# Side-chain replacements in a minibinder for PTS subunit IIA

The target is the Clostridium PTS lactose/cellobiose transporter subunit IIA.

Target sequence: MNEELIVMDIIVSAGEAKGYLYEALSKAKEGKFEEVDALFEKAEEALGRAHDIQTSLITREANGEKLNVSILFVHSQDHLMTCMSEKNLIREIIEMRRERQA

Starting minibinder sequence: SDAFLSPELREHLRRIAQENIFEEFRPFYEAIARREGLDPDEFFERMRELYEILADETVDEVLAAFIDQ

Modelled complex:
């Protein structure tokens, strides 16, 4: 049973995305917007992997497979949700900063 | 800057932090409710309330990271 590994993949991928998002925020503070765009693309790629894993779990549950609900599983959902919120927030802040410097 | 500290901007960021996110998790929360013997609709709405707190805390974290040097 590899459900624990799948759940860990969500945590790892979301964690990678968060790292890139906060680095992008840091580079935006320095006005290094070419680095910001590259970091944000990497963040979206990592978040996309976490979201794809999430989608696969939804599909398996819809097909009648039982999900093993654990503390780690709940934690992975918190990580994914906060990462999605962080992406929205950091994108907005970066765009506001970019517009002010234009 | 001062613009990021205004109540109006903070409220805007709260809405952005939550926009189009939580509803995507409905199938997961309903699955959890079924396995735990809980009412799916009641459980989902309780989790929404907790998520709104989590999203508000996320606004604080992002703003702190942006304002700090």
């Amino acid at each position: 049973m590899n459900e624990e590994l799948i759940v860990m993949d969500i945590i790892v991928s979301a964690g990678e995305a968060k790292g890139y998002l906060y680095e992008a925020l840091s580079k935006a503070k320095e006005g290094k917007f070419e680095e910001v765009d590259a970091l944000f693309e990497k963040a979206e790629e990592a978040l996309g992997r976490a979201h794809d894993i999430q989608t696969s779990l939804i599909t398996r549950e819809a097909n009648g497979e039982k999900l093993n609900v654990s503390i780690l599983f709940v934690h992975s959902q918190d990580h994914l949700m906060t990462c999605m919120s962080e992406k929205n927030l950091i994108r907005e802040i970066i765009e506001m900063r970019r517009e002010r410097q234009a | 800057s001062d613009a990021f500290l205004s109540p109006e901007l903070r409220e805007h960021l709260r809405r952005i932090a939550q926009e189009n996110i939580f509803e995507e998790f409905r199938p997961f929360y309903e699955a959890i409710a079924r396995r735990e013997g809980l009412d799916p609709d009641e459980f989902f709405e309780r989790m929404r309330e907790l998520y709104e707190i989590l999203a508000d805390e996320t606004v604080d974290e992002v703003l702190a990271a942006f304002i700090d040097q």

All structures and binding changes here are computed, not measured, and reflect how a predictive model judges each variant's interface.

1. How does L63Y/Q69Y compare with the starting binder, the first reference? It is strongly disfavored by the calculation. Binder L63 in helix 3 only grazes target I93, and its tyrosine replacement finds no lasting partner, while terminal position 69 brushes target K29 either way. Farther off, binder P27 leaves target I58 and binder R34 loses its salt bridge to target E61.

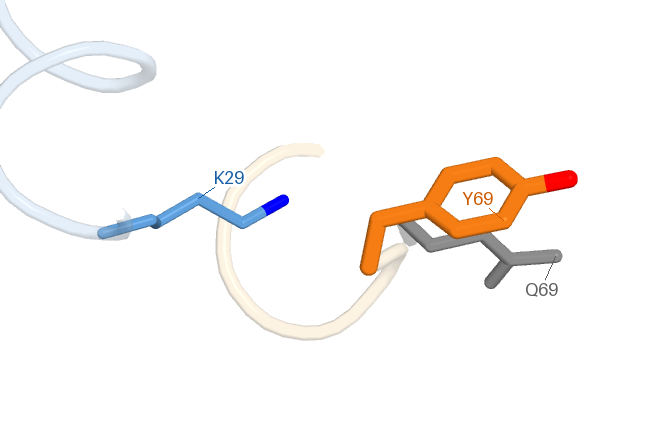
Q69Y beside target K29, with the old side chain in gray, the new one in orange and target residues in blue. In every panel, a dashed line is a polar contact in that particular model; only those that persist from model to model count as bonds in the text.

2. What follows from S1G/I16N? The pair is predicted to be highly deleterious, and the model cannot place the binder reliably. Binder S1 has no stable contact to lose, but I16 in helix 1 rests against target N88 and L89, with a backbone hydrogen bond to N88. Putting a polar amide on that partly hydrophobic surface is the likelier cause.

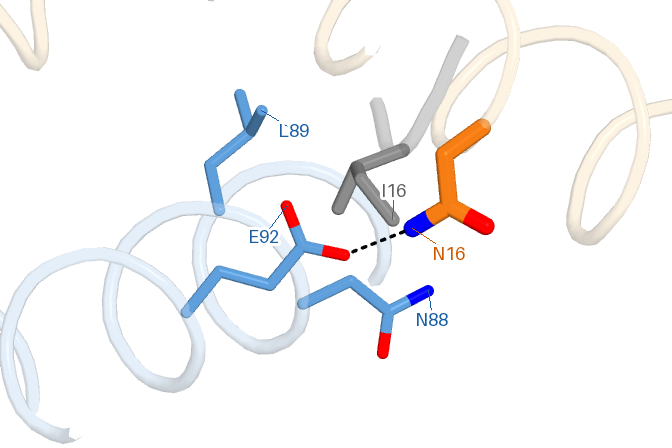
I16N with target N88, L89 and E92.

3. What do the charge reversals E19R/E36K do? The calculation disfavors them heavily. Binder loop position 19 only skims target N88 with either charge, and position 36 in helix 2 holds no contact. Binder I16 loses its hydrogen bond to target N88 and binder R34 its salt bridge, but the local contacts do not explain why.

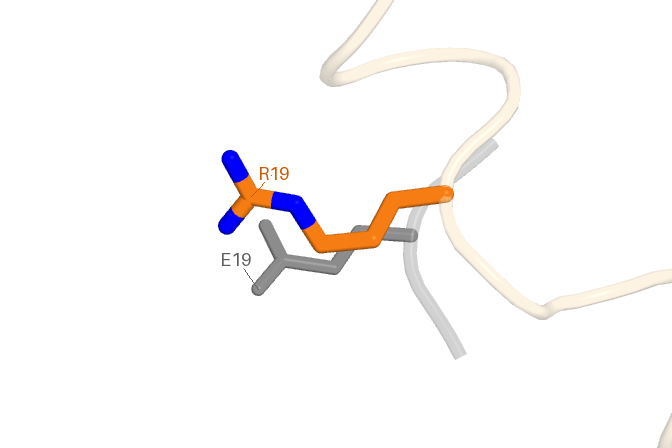
E19R, with no target residue near enough to be drawn.

4. How does L9N/F66H fare? A large deleterious effect is predicted. In binder helix 1, L9 packs against target M96, which asparagine scarcely reaches. In helix 3, H66 keeps the phenylalanine's contacts with target L25, K29 and I93 and adds a hydrogen bond to R97, while the binder's R34 salt bridge disappears. The new bond apparently cannot repay making two hydrophobic positions more polar.

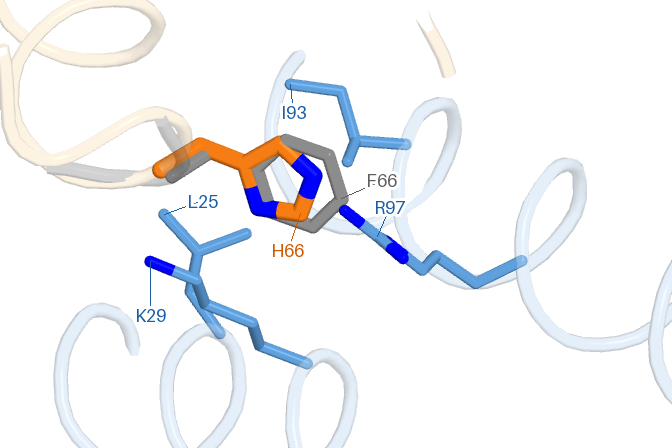
F66H with target L25, K29, I93 and R97.

5. What is the effect of E61W/V62M in helix 3? This variant is sharply disfavored, with no dependable binding pose. Tryptophan removes the binder's E61 charge from beside the like-charged target E86, but it is bulky, and methionine lengthens a valine that nestles against target Y22, L89 and I90. Crowding is plausible, though either replacement could be responsible.

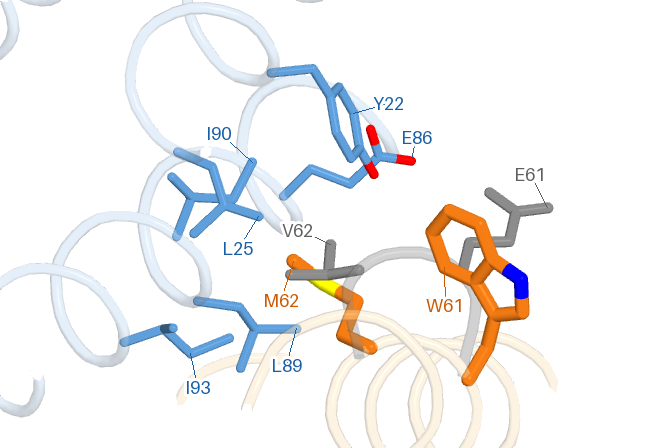
V62M and E61W with target Y22, L25, E86, L89, I90 and I93.

6. What about R35Q/D68S? It is predicted to be beneficial and becomes the reference. In binder helix 2, glutamine does what arginine did, lying against target K66 and L67 and hydrogen bonding to the L67 backbone. Tail position 68 still only grazes target K29, and binder P27 leaves target I58. Removing a positive charge beside K66 may help, but the contacts show no clear cause.

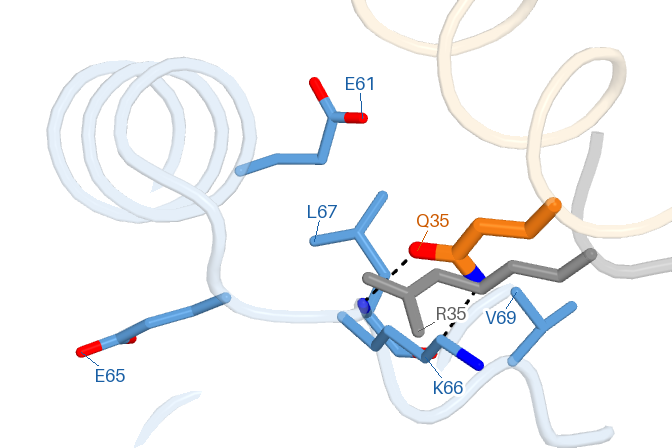
R35Q with target E61, E65, K66, L67 and V69.

7. How does the new reference respond to F4Y/A31M? The calculation favors the pair, so it is carried forward. In binder helix 2, A31 touches only target E61, whereas methionine also reaches L67 and F73, although binder Q35 gives up its packing nearby. In the opening loop, F4 rests on target I93 in the reference, but tyrosine has no lasting contact. Filling hydrophobic space at 31 seems the likelier benefit, and binder E24 also regains a hydrogen bond to target H51.

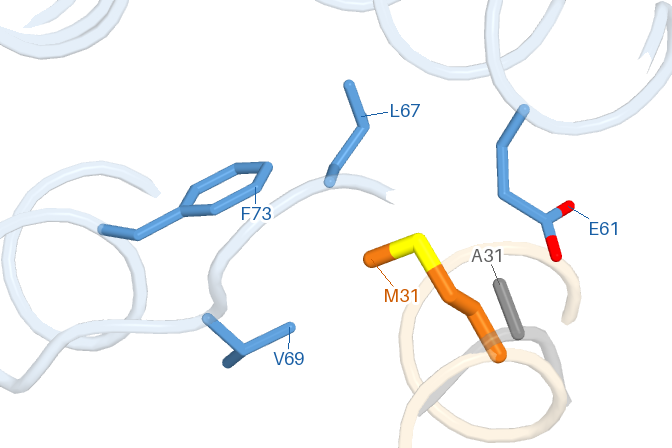
A31M with target E61, L67, V69 and F73.

8. Where does R34H/V59A lead? The prediction is strongly deleterious. Binder R34 in helix 2 trades its salt bridge with target E61 for a histidine hydrogen bond. In helix 3, alanine hardly reaches target L89, which valine covers, and binder I16 also slips off L89. Weaker charge pairing and thinner packing may both contribute.

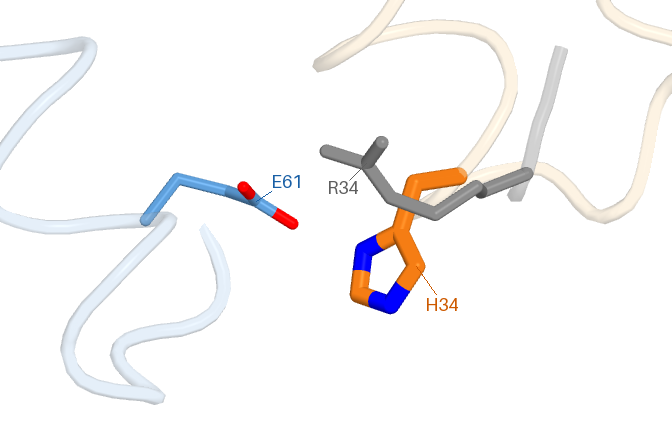
R34H with target E61.

9. What happens with F28L/E61R? It is heavily disfavored by the calculation. Binder F28 in helix 2 spans target V69, F73, V74 and Q77, while leucine gains I58 but loses both valines. In helix 3, R61 turns a like-charge approach to target E86 into a salt bridge. That attractive pairing does not rescue the variant, perhaps because the aromatic ring matters more.

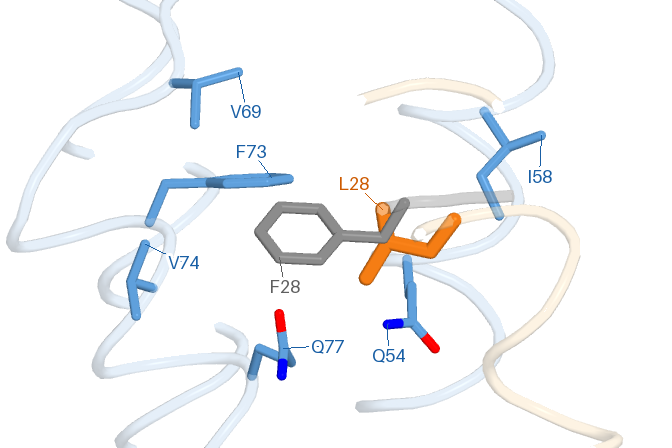
F28L with target Q54, I58, V69, F73, V74 and Q77.

10. How is I16R/A65G judged? It is predicted to be severely deleterious, leaving the binder's placement uncertain. Arginine puts a long, charged side chain where binder I16 meets target N88 and L89. Glycine removes the methyl group that binder A65 sets against target Y22 and may loosen helix 3, whose backbone hydrogen bonds to target K29 here. Either could disrupt the fit.

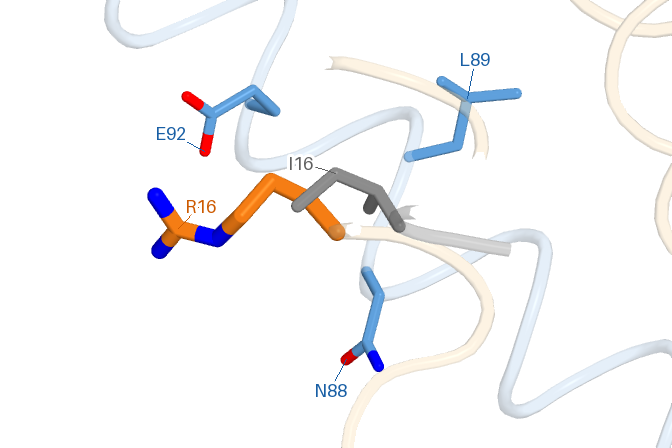
I16R with target N88, L89 and E92.

11. What does A3I/I21V bring? This variant is favored by the calculation and takes over as the reference. Binder loop position 3 has no steady partner before or after. In helix 2, I21 lies against target M84 and S85, whereas valine sits against M81 and M84. The smaller side chain may suit these methionines, but the contacts give no firm explanation, since binder I16 leaves target L89 and binder E24 loses its bond to target H51.

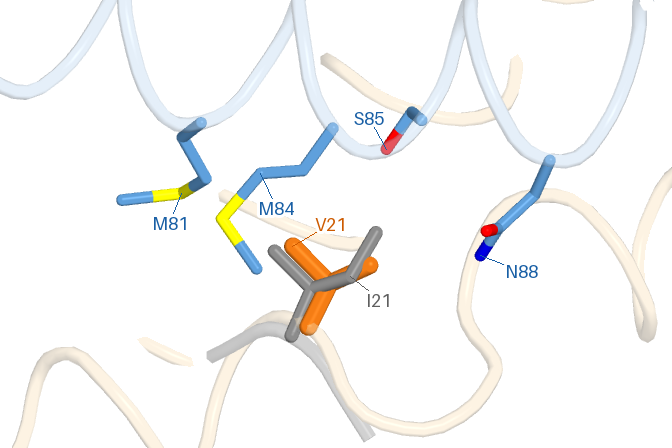
I21V with target M81, M84, S85 and N88.

12. Does I16V/T58I change anything? It is predicted to be roughly neutral, and the reference stays. Binder V16 preserves the isoleucine's present contacts with target N88 and E92, including the backbone hydrogen bond. In helix 3, position 58 shifts from target S85 and E86 to T82 and E86. Position 16 thus seems to accept a smaller branched hydrophobe more readily than asparagine or arginine.

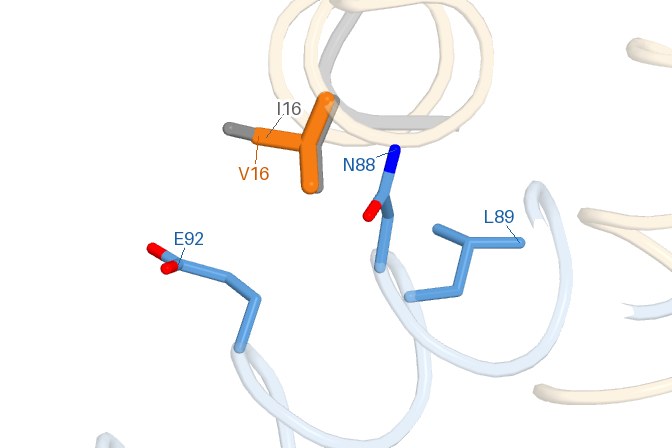
I16V with target N88, L89 and E92.

13. What is the result of F28L/L54K? The calculation disfavors it. Binder L28 again gains target I58 and loses V74, and binder M31 comes away from target F73. In helix 3, L54 packs against target T82, while lysine only brushes T82 and D78, forming no salt bridge. Looser packing at both sites is a reasonable explanation.

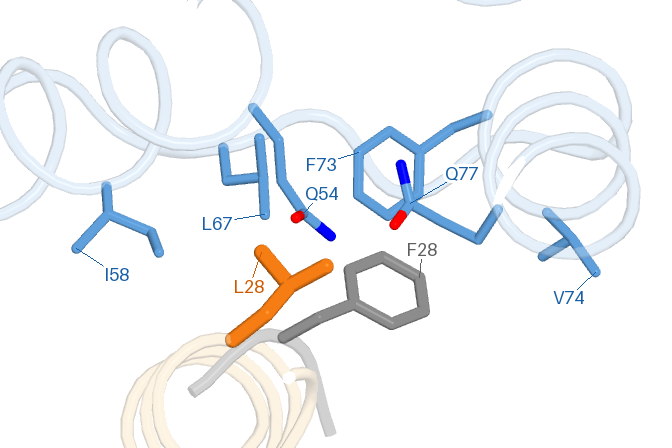
F28L with target Q54, I58, L67, F73, V74 and Q77.

14. How does F25L/F66Y compare? A deleterious effect is predicted. Binder F25 in helix 2 covers target Q77, L80, M81 and M84, but leucine keeps only L80 and M81. Binder Y66 retains the phenylalanine's contacts and, like histidine earlier, hydrogen bonds to target R97. Reduced coverage at 25 may outweigh that bond, though tyrosine could carry its own cost.

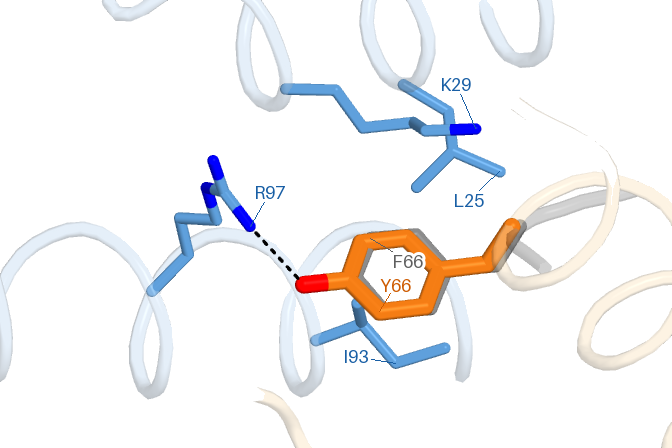
F66Y with target L25, K29, I93 and R97.

15. What comes of F25N/F28L? It is disfavored by the calculation. Binder N25 hydrogen bonds to target Q54 but, of the ring's partners, keeps only M81. Binder L28 picks up target Q54 and I58 while losing V74. The new contacts seem a poor substitute for two broad aromatic faces.

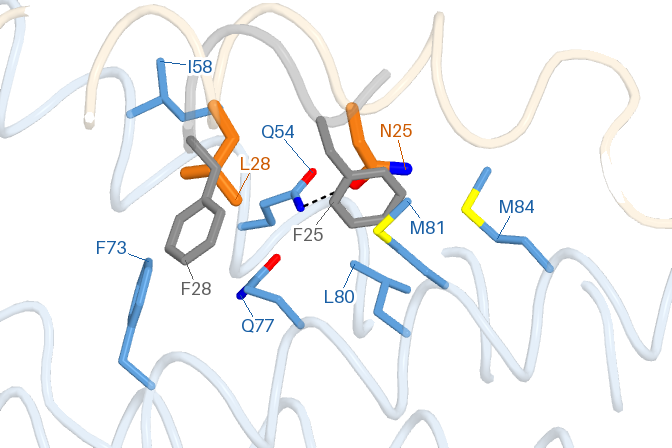
F25N and F28L with target Q54, I58, F73, Q77, L80, M81 and M84.

16. What does H12R/F28L do? The pair is predicted to be deleterious. In binder helix 1, H12 both packs against and hydrogen bonds to target E92, whereas arginine offers a salt bridge without the packing. Binder L28 once more exchanges target V74 for I58. Every variant containing F28L falls below its reference, which points to the lost ring, although that replacement is never tested alone.

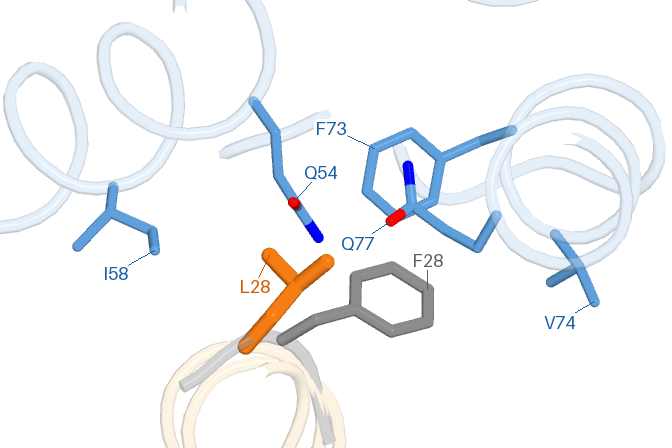
F28L with target Q54, I58, F73, V74 and Q77.

The best design overall is variant 11, which carries A3I/F4Y/I21V/A31M/R35Q/D68S. The calculation favors it greatly over the start and models its interface with confidence.

Final sequence: SDIYLSPELREHLRRIAQENVFEEFRPFYEMIARQEGLDPDEFFERMRELYEILADETVDEVLAAFISQ

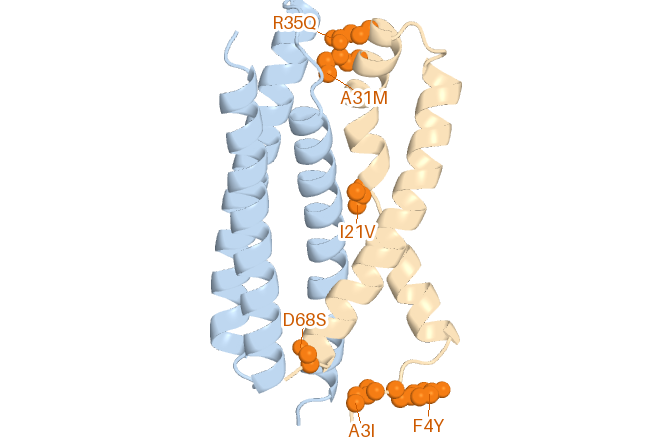
The final complex, with the target in pale blue, the binder in pale orange and side chains that differ from the start as orange spheres.

For this target, the predictions favor broad hydrophobic coverage, although paired replacements leave individual contributions uncertain. Binder helix 2 does best with phenylalanines at 25 and 28 over the target's Q77/L80/M81/M84 and F73/V74 surfaces, flanked by valine at 21 and methionine at 31. In helix 1, the preferred residues are leucine at 9 against target M96 and isoleucine or valine at 16 against target N88. Helix 3 contributes L54 on target T82, compact V59, V62 and A65 around target L89 and Y22, and F66 against target L25, K29 and I93.

The favored polar contacts join binder H12 to target E92, binder R34 to target E61, and binder Q35 to the target's L67 backbone. The predictions argue against shrinking the helix 2 rings, putting polar or charged side chains at binder positions 9, 16 or 54, enlarging 61 and 62 together, and giving up packing to gain a hydrogen bond or salt bridge.